A minibinder against the COX assembly mitochondrial protein of Rhodosorus marinus

The starting design was an 83-residue minibinder that laid three strands and part of a helix against a largely helical target, the COX assembly mitochondrial protein of Rhodosorus marinus.

Target sequence: MSTSEDLKERLPVPKANILIAAAWEIGQKCAEENIKFAKCKAEETHIDHCTREAKQVQNCVHRTLVQCNEQCPAEFEEFRHCLQTRPLVLLKLEDCKEHKFKFRNCMARSDKELEAAAEFRNKVWKVEKEQ

Starting binder sequence: DVVDILLEIVDEYLSGKALEEAKEFIKKLKDFIEKVSKGKEVIVAIDFDDDDDEDYLVIIIIIYDPKTDEIQYLYLRFFKKDQ

Co-folded model of the target and the binder:
């Protein structure tokens, strides 16, 4: 059985490349949501029981993808394109190493700049919204 | 299925003690991985983390449920040692 070919047939190539290109950022930013959802599923819970955890993961992934496209659009696009030109059977990010690092470094710089701006705003104005 | 893929990947990229430790870790995760991936679509990708003086083999597992659009990411990171 060809496991790589089976995976290709089940997911659209552009969607898989988008998710893989952002995977590092999703792993960093959505780790808690992923862990909570995974634990919920592993504990033999009812499908409906984990709906909240699943939604939190979906929202975090979506938010992260928007951030990738807004903060580093050129680098994200170039990385996604490089992944698209590689064998779609078992994606090897090392084949796009230069694009990978260029994108991830851009996101790291952009995230630090945005984090610093948010911390300044919070220190200057009182935040009274929900948790 | 997914576990067999993971074992093949670590056998390809790791050796010696690192390989044996990776195999034991994957075997401990077997029931968990099979449970969370059952009946869903799975993407497996290989990455390498060049964090300073360390090289790691990273295996990215994306589990997608097409009926609910649920997405889960699993990251396995193994010290590659030499390469």
């Amino acid at each position: 059985m060809s496991t790589s070919e089976d995976l290709k047939e089940r997911l659209p190539v552009p969607k898989a490349n988008i998710l893989i290109a952002a995977a590092w950022e999703i792993g960093q930013k959505c780790a808690e949501e992923n862990i909570k959802f995974a634990k919920c599923k592993a504990e033999e819970t009812h499908i409906d029981h984990c709906t909240r955890e699943a939604k939190q993961v979906q929202n975090c992934v979506h938010r992260t993808l928007v951030q990738c496209n807004e903060q580093c659009p050129a680098e994200f696009e170039e990385f996604r394109h490089c992944l698209q030109t590689r064998p779609l059977v078992l994606l090897k990010l090392e084949d796009c190493k230069e694009h990978k690092f260029k994108f991830r470094n851009c996101m790291a710089r952009s995230d630090k700049e945005l984090e610093a701006a948010a911390e300044f705003r919070n220190k200057v104005w009182k935040v009274e919204k929900e948790q | 299925d997914v576990v067999d893929i993971l074992l093949e990947i670590v056998d390809e990229y790791l050796s010696g003690k690192a390989l044996e430790e990776a195999k034991e870790f994957i075997k401990k995760l077997k029931d968990f991985i099979e449970k969370v991936s059952k009946g869903k679509e799975v993407i497996v990708a290989i990455d390498f983390d060049d964090d300073d003086d360390e090289d790691y083999l990273v295996i990215i597992i994306i589990i997608y449920d097409p009926k609910t659009d649920e997405i889960q990411y699993l990251y396995l990171r193994f010290f590659k040692k030499d390469q």

The binder's first strand ran alongside the target's loop at Leu90 and Leu91, where binder Ile46 made backbone hydrogen bonds to Leu91 and Leu93. Next to it, binder Asp47 formed salt bridges with the target's Lys100 and Arg104. The second and third strands covered a mostly nonpolar stretch of target helix from Leu19 to Gly27, and the binder's second helix touched target Ala38.

All structures and binding effects described here were computed, and none was measured. Each mutant was built on, and compared with, the best design so far, called the reference.

The bottom line on V36L was much better predicted binding. Val36, on the binder's second helix, had only grazed the target's Lys41, whereas leucine packed against it. The longer side chain probably closed a gap to the nonpolar stem of the lysine. This mutant became the reference.

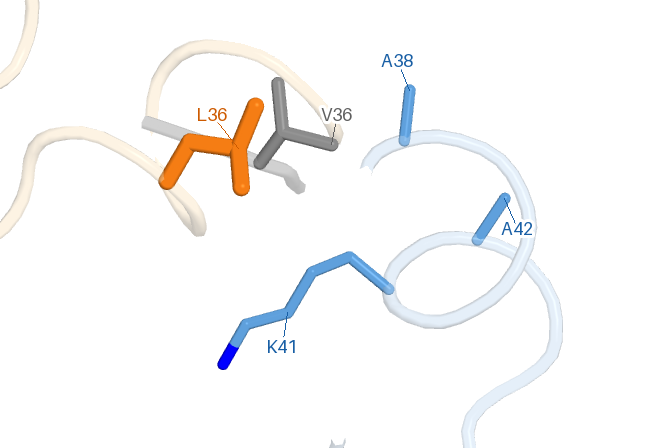
V36L near target Ala38, Lys41 and Ala42, with the old side chain in gray, the new one in orange and target residues in blue. Only one of the repeated predictions is pictured each time, with dashes for its possible hydrogen bonds; the discussion ignores those that don't recur across predictions.

For F32H, I43R and D69L together, the predicted verdict was strongly unfavorable. Binder Phe32 had rested on the target's Ala38, Lys41 and Ala42, but histidine found no steady partner. Arginine at position 43 only brushed target Ala16 and Ile20, where isoleucine had packed. Leu69 reached target Val13, and the binder shifted. Putting polar groups at two nonpolar contacts was a plausible cause, although the mutations could not be separated.

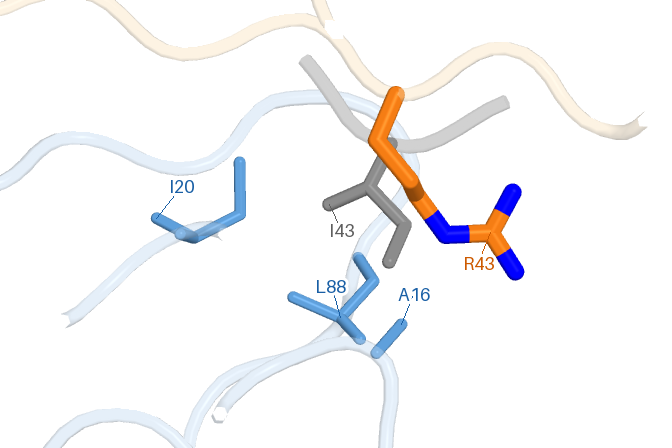
I43R near target Ala16, Ile20 and Leu88, with the old binder laid onto the new pose.

What I62W did was sharply reduce predicted binding. Tryptophan on the second strand touched the same target residues as isoleucine, Leu19 and Ile20, but binder Tyr73 and Tyr75 lost their hydrogen bonds to the backbone of target Leu19 and Ala23, respectively. The large ring may have crowded the site and unseated the adjacent strand.

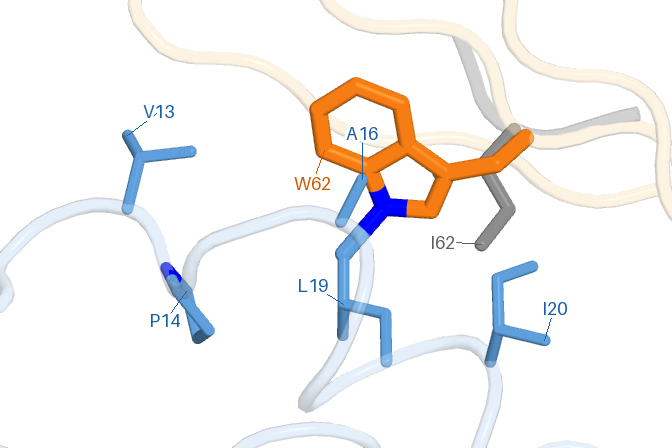
I62W beside target Ala16, Leu19 and Ile20.

Relative to the reference, V44I with Y73F made a better predicted binder. Valine had scarcely reached the target's loop, while Ile44 packed on target Leu90 and made a backbone hydrogen bond with Leu91. Phe73, lacking the tyrosine hydroxyl, gave up the bond to target Leu19 but stayed against Ile26 and Val61, nonpolar neighbors suited to a plain ring. The binder shifted, and its Glu70 gained a salt bridge to target Lys41. Either mutation could have supplied the gain, and both were carried forward.

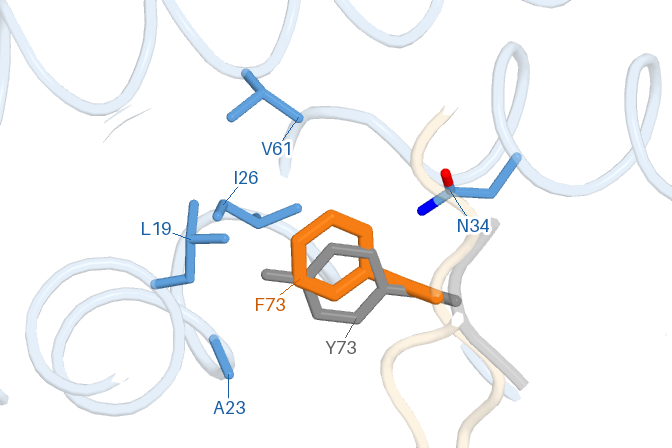
Y73F among target Leu19, Ala23, Ile26, Asn34 and Val61.

The result of K40I, A45P and R77Y was far poorer predicted binding, with no reliable placement on the target. Binder Lys40 had lain near the like charge of target Lys41, Ala45 had contacted target Ile20 and Leu91, and Arg77 had skimmed target Asn122 and Trp125. Proline lacks a backbone NH and fits strands poorly, so it may have disrupted the pairing with the target's loop, though the other mutations remained suspects.

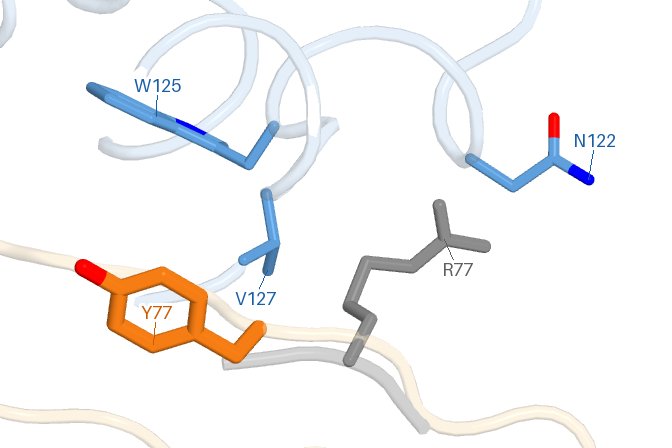
R77Y near target Asn122, Trp125 and Val127, with the mutant laid onto the earlier pose.

On A45L, D69N and I71L, the computed verdict was favorable. Leu45 kept alanine's contacts with target Ile20 and Leu91 and also reached Leu93. Leu71 settled on target Val13 and Leu19, which isoleucine had only grazed. Asn69 removed a charge while keeping the backbone hydrogen bond to target Gln58. Fuller nonpolar packing was a likely explanation, although no single mutation could be credited. This mutant became the reference.

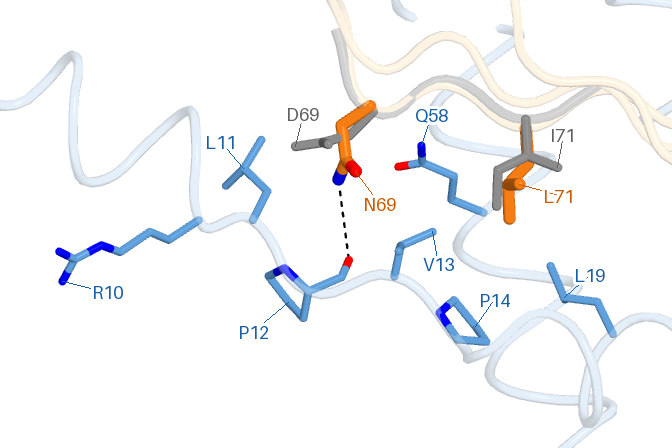
D69N and I71L near target Val13, Pro14, Leu19 and Gln58.

The effect of Y75W was to weaken predicted binding. Binder Tyr75 had lain over target Gly27 and hydrogen-bonded to the backbone of Ala23 and Gly27. Tryptophan added contact with target Ile26 but lost those bonds, and binder Phe73 left target Val57. Glycine leaves a helix backbone exposed, and tyrosine seemed better shaped to use that opening.

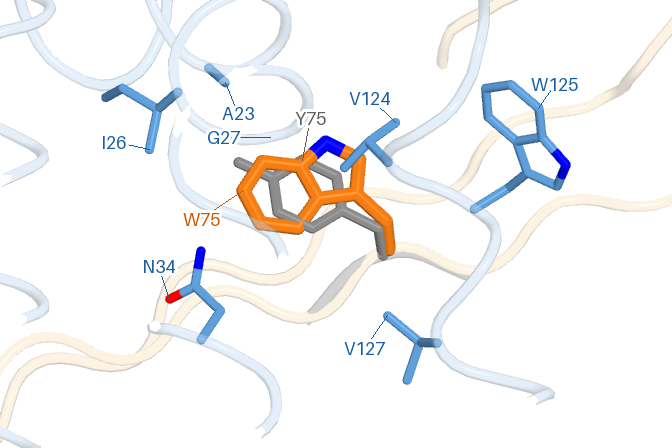
Y75W beside target Ala23, Ile26 and Gly27.

Compared with the reference, K35N with D51Q gave an about equivalent predicted binder. Binder Lys35 had hydrogen-bonded to the backbone of target Lys41 and Ala42 and touched Glu44, and asparagine kept none of this. Position 51 had no steady contact in either form. The lysine's interactions apparently contributed little, and the reference was retained.

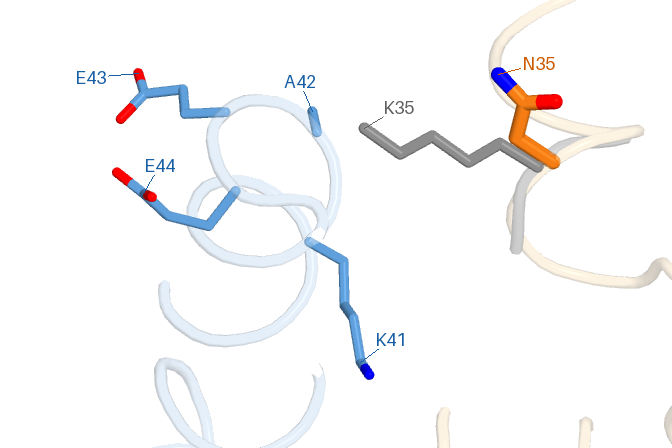
K35N near target Lys41, Ala42, Glu43 and Glu44.

L36I, L45I and Y75M came down to poorer predicted binding. Ile36 hardly reached target Lys41, much like the original valine, while Ile45 kept the same partners as leucine. Met75 lay on target Trp24 and Gly27 without tyrosine's hydrogen bonds. The loosened contact at position 36 fitted the V36L result, but the loss could not be assigned to it alone.

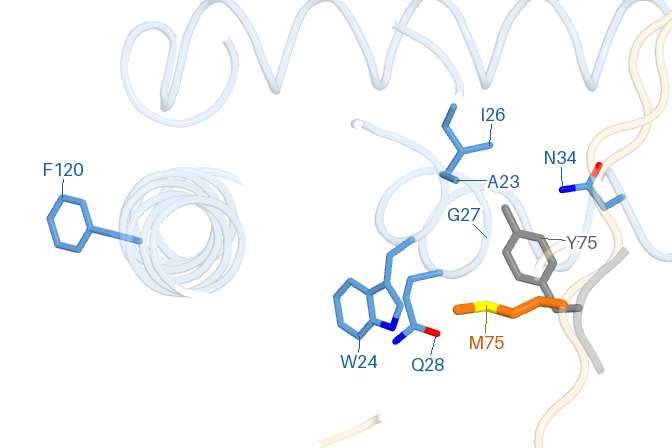
Y75M near target Ala23, Trp24, Ile26 and Gly27.

Taking Y13F, F25V and F73V together, the predicted verdict was strongly unfavorable. Binder positions 13 and 25 had little or no target contact before or after. Phe73 had spanned the target's Ile26, Asn34, Val57 and Val61, whereas valine packed only on Ile26, with a backbone hydrogen bond to Asn34. Binder Leu36 also lost target Lys41. Valine probably underfilled the site, though F25V might also have weakened the binder's own fold.

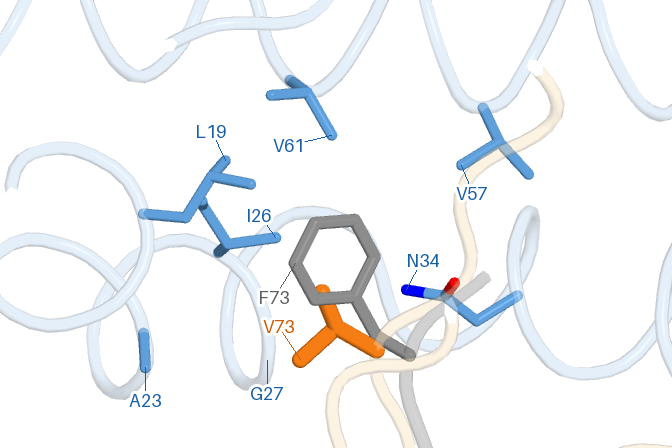
F73V among target Ile26, Asn34, Val57 and Val61.

What N69Y and Y75A did was greatly reduce predicted binding. Tyr69 lay against target Pro14 and Lys15 instead of bonding to Gln58, and Ala75 made no steady contact. The binder shifted, suggesting that the new packing did not make up for lost anchoring at both ends of its third strand.

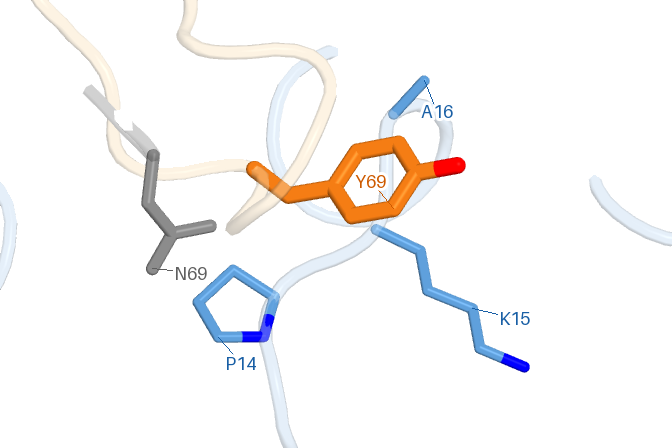
N69Y near target Pro14, Lys15 and Ala16, with the old binder laid onto the new pose.

Relative to the reference, R77F made a far poorer predicted binder, for which no dependable pose emerged. Binder Arg77 had no steady target partner in the reference, so the contacts did not explain the loss.

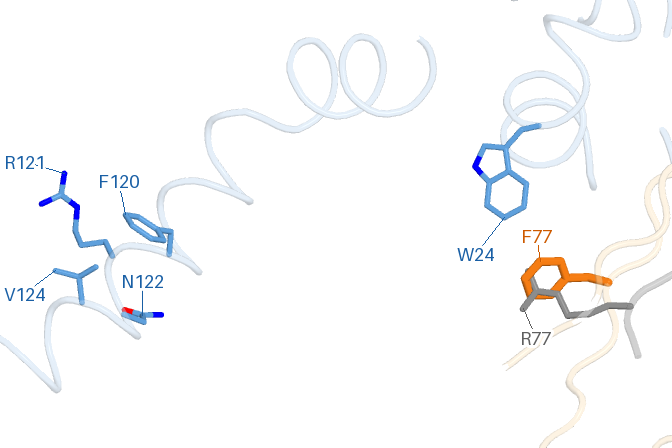
R77F near target Trp24, Phe120, Arg121 and Asn122.

The net result of Q72M and Y75M was essentially unchanged predicted binding. Met72 extended glutamine's contact with target Phe37 to Ala38 and Lys41. Met75 again lacked tyrosine's hydrogen bonds but lay along target Trp24, Gly27 and Gln28. Added packing may have offset the lost bonds, which were evidently not indispensable. Neither mutation was kept.

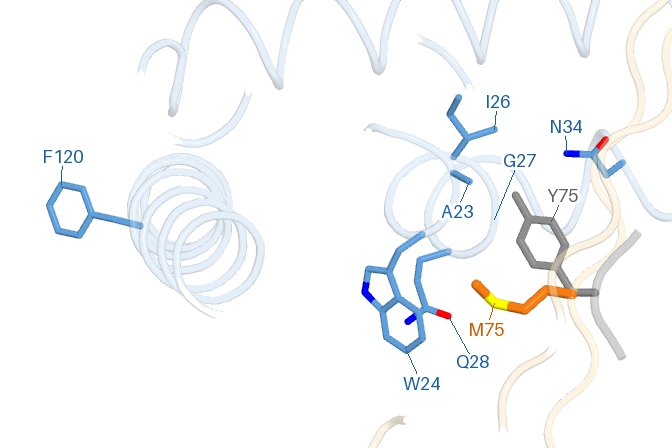
Y75M beside target Trp24, Gly27 and Gln28.

For L71F with R77Y, the computed verdict was unfavorable. Phe71 kept target Leu19 but lost Val13, Tyr77 only skimmed target Trp24, and binder Leu45 lost target Leu93. The rigid ring may have fitted position 71 less well than leucine, but every mutant with an aromatic residue at position 77 had also fared badly.

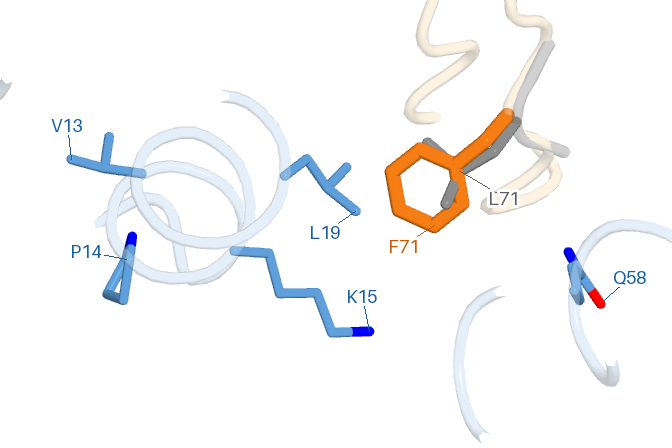
L71F near target Val13, Pro14 and Leu19.

L29V left predicted binding about as it was. Neither side chain at this position in the binder's second helix made steady contact with the target, consistent with the neutral result. The reference stood.

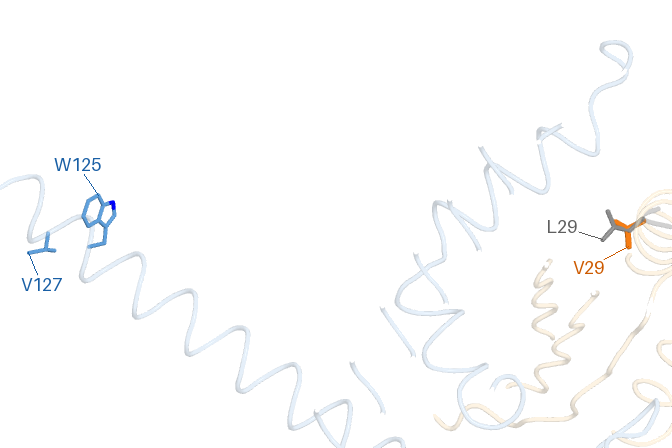
L29V with target Trp125 and Val127.

Against the reference, I46L, F48H and F73R produced a far poorer predicted binder that could not be placed with confidence. Binder Ile46 had paired with the backbone of target Leu91 and Leu93, Phe48 had packed on target Glu94, and Phe73 had occupied a largely nonpolar site. A charged arginine among target Ile26, Val57 and Val61 was a likely liability, though the first-strand mutations may have contributed.

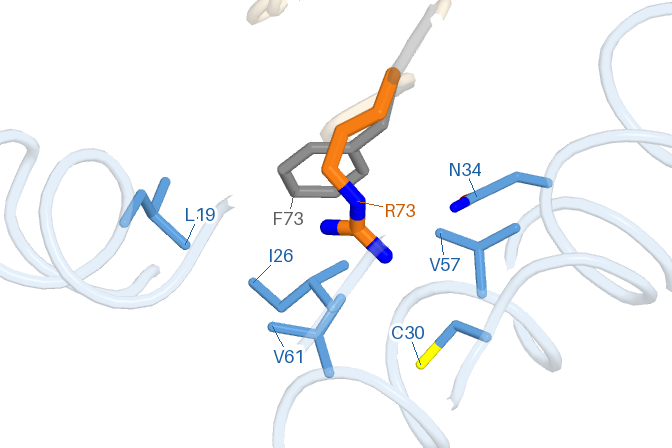
F73R among target Ile26, Asn34, Val57 and Val61, with the mutant laid onto the earlier pose.

The best design overall carried V36L, V44I, A45L, D69N, I71L and Y73F. It was predicted to bind far better than the starting design, with a confidently modelled interface.

Final binder sequence: DVVDILLEIVDEYLSGKALEEAKEFIKKLKDFIEKLSKGKEVIILIDFDDDDDEDYLVIIIIIYDPKTNELQFLYLRFFKKDQ

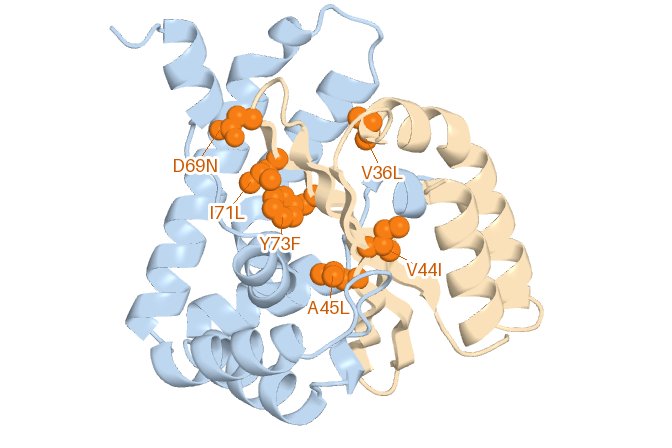
The final complex, with the target in pale blue, the binder in pale orange and the side chains that differ from the start as orange spheres.

Taken together, the predictions favored a binder strand paired with the backbone of target Leu91 and Leu93, with Ile44 and Leu45 supplying nonpolar packing. Binder Asp47 retained its salt bridges to target Lys100 and Arg104, although it was never varied. Elsewhere they favored medium-sized aliphatic side chains: Leu36 against target Lys41, Ile43 and Ile62 against target Ile20 and Leu19, and Leu71 against target Val13 and Leu19. The site between target Ile26, Val57 and Val61 suited phenylalanine at binder position 73. The exposed backbone at target Gly27 suited tyrosine at position 75, with methionine tolerated alongside Met72. The predictions argued against tryptophan at positions 62 and 75 and phenylalanine in place of Arg77. Less directly, since these came in combinations, they also argued against proline in the pairing strand, charged or polar groups at nonpolar contacts, and small side chains at positions 73 and 75.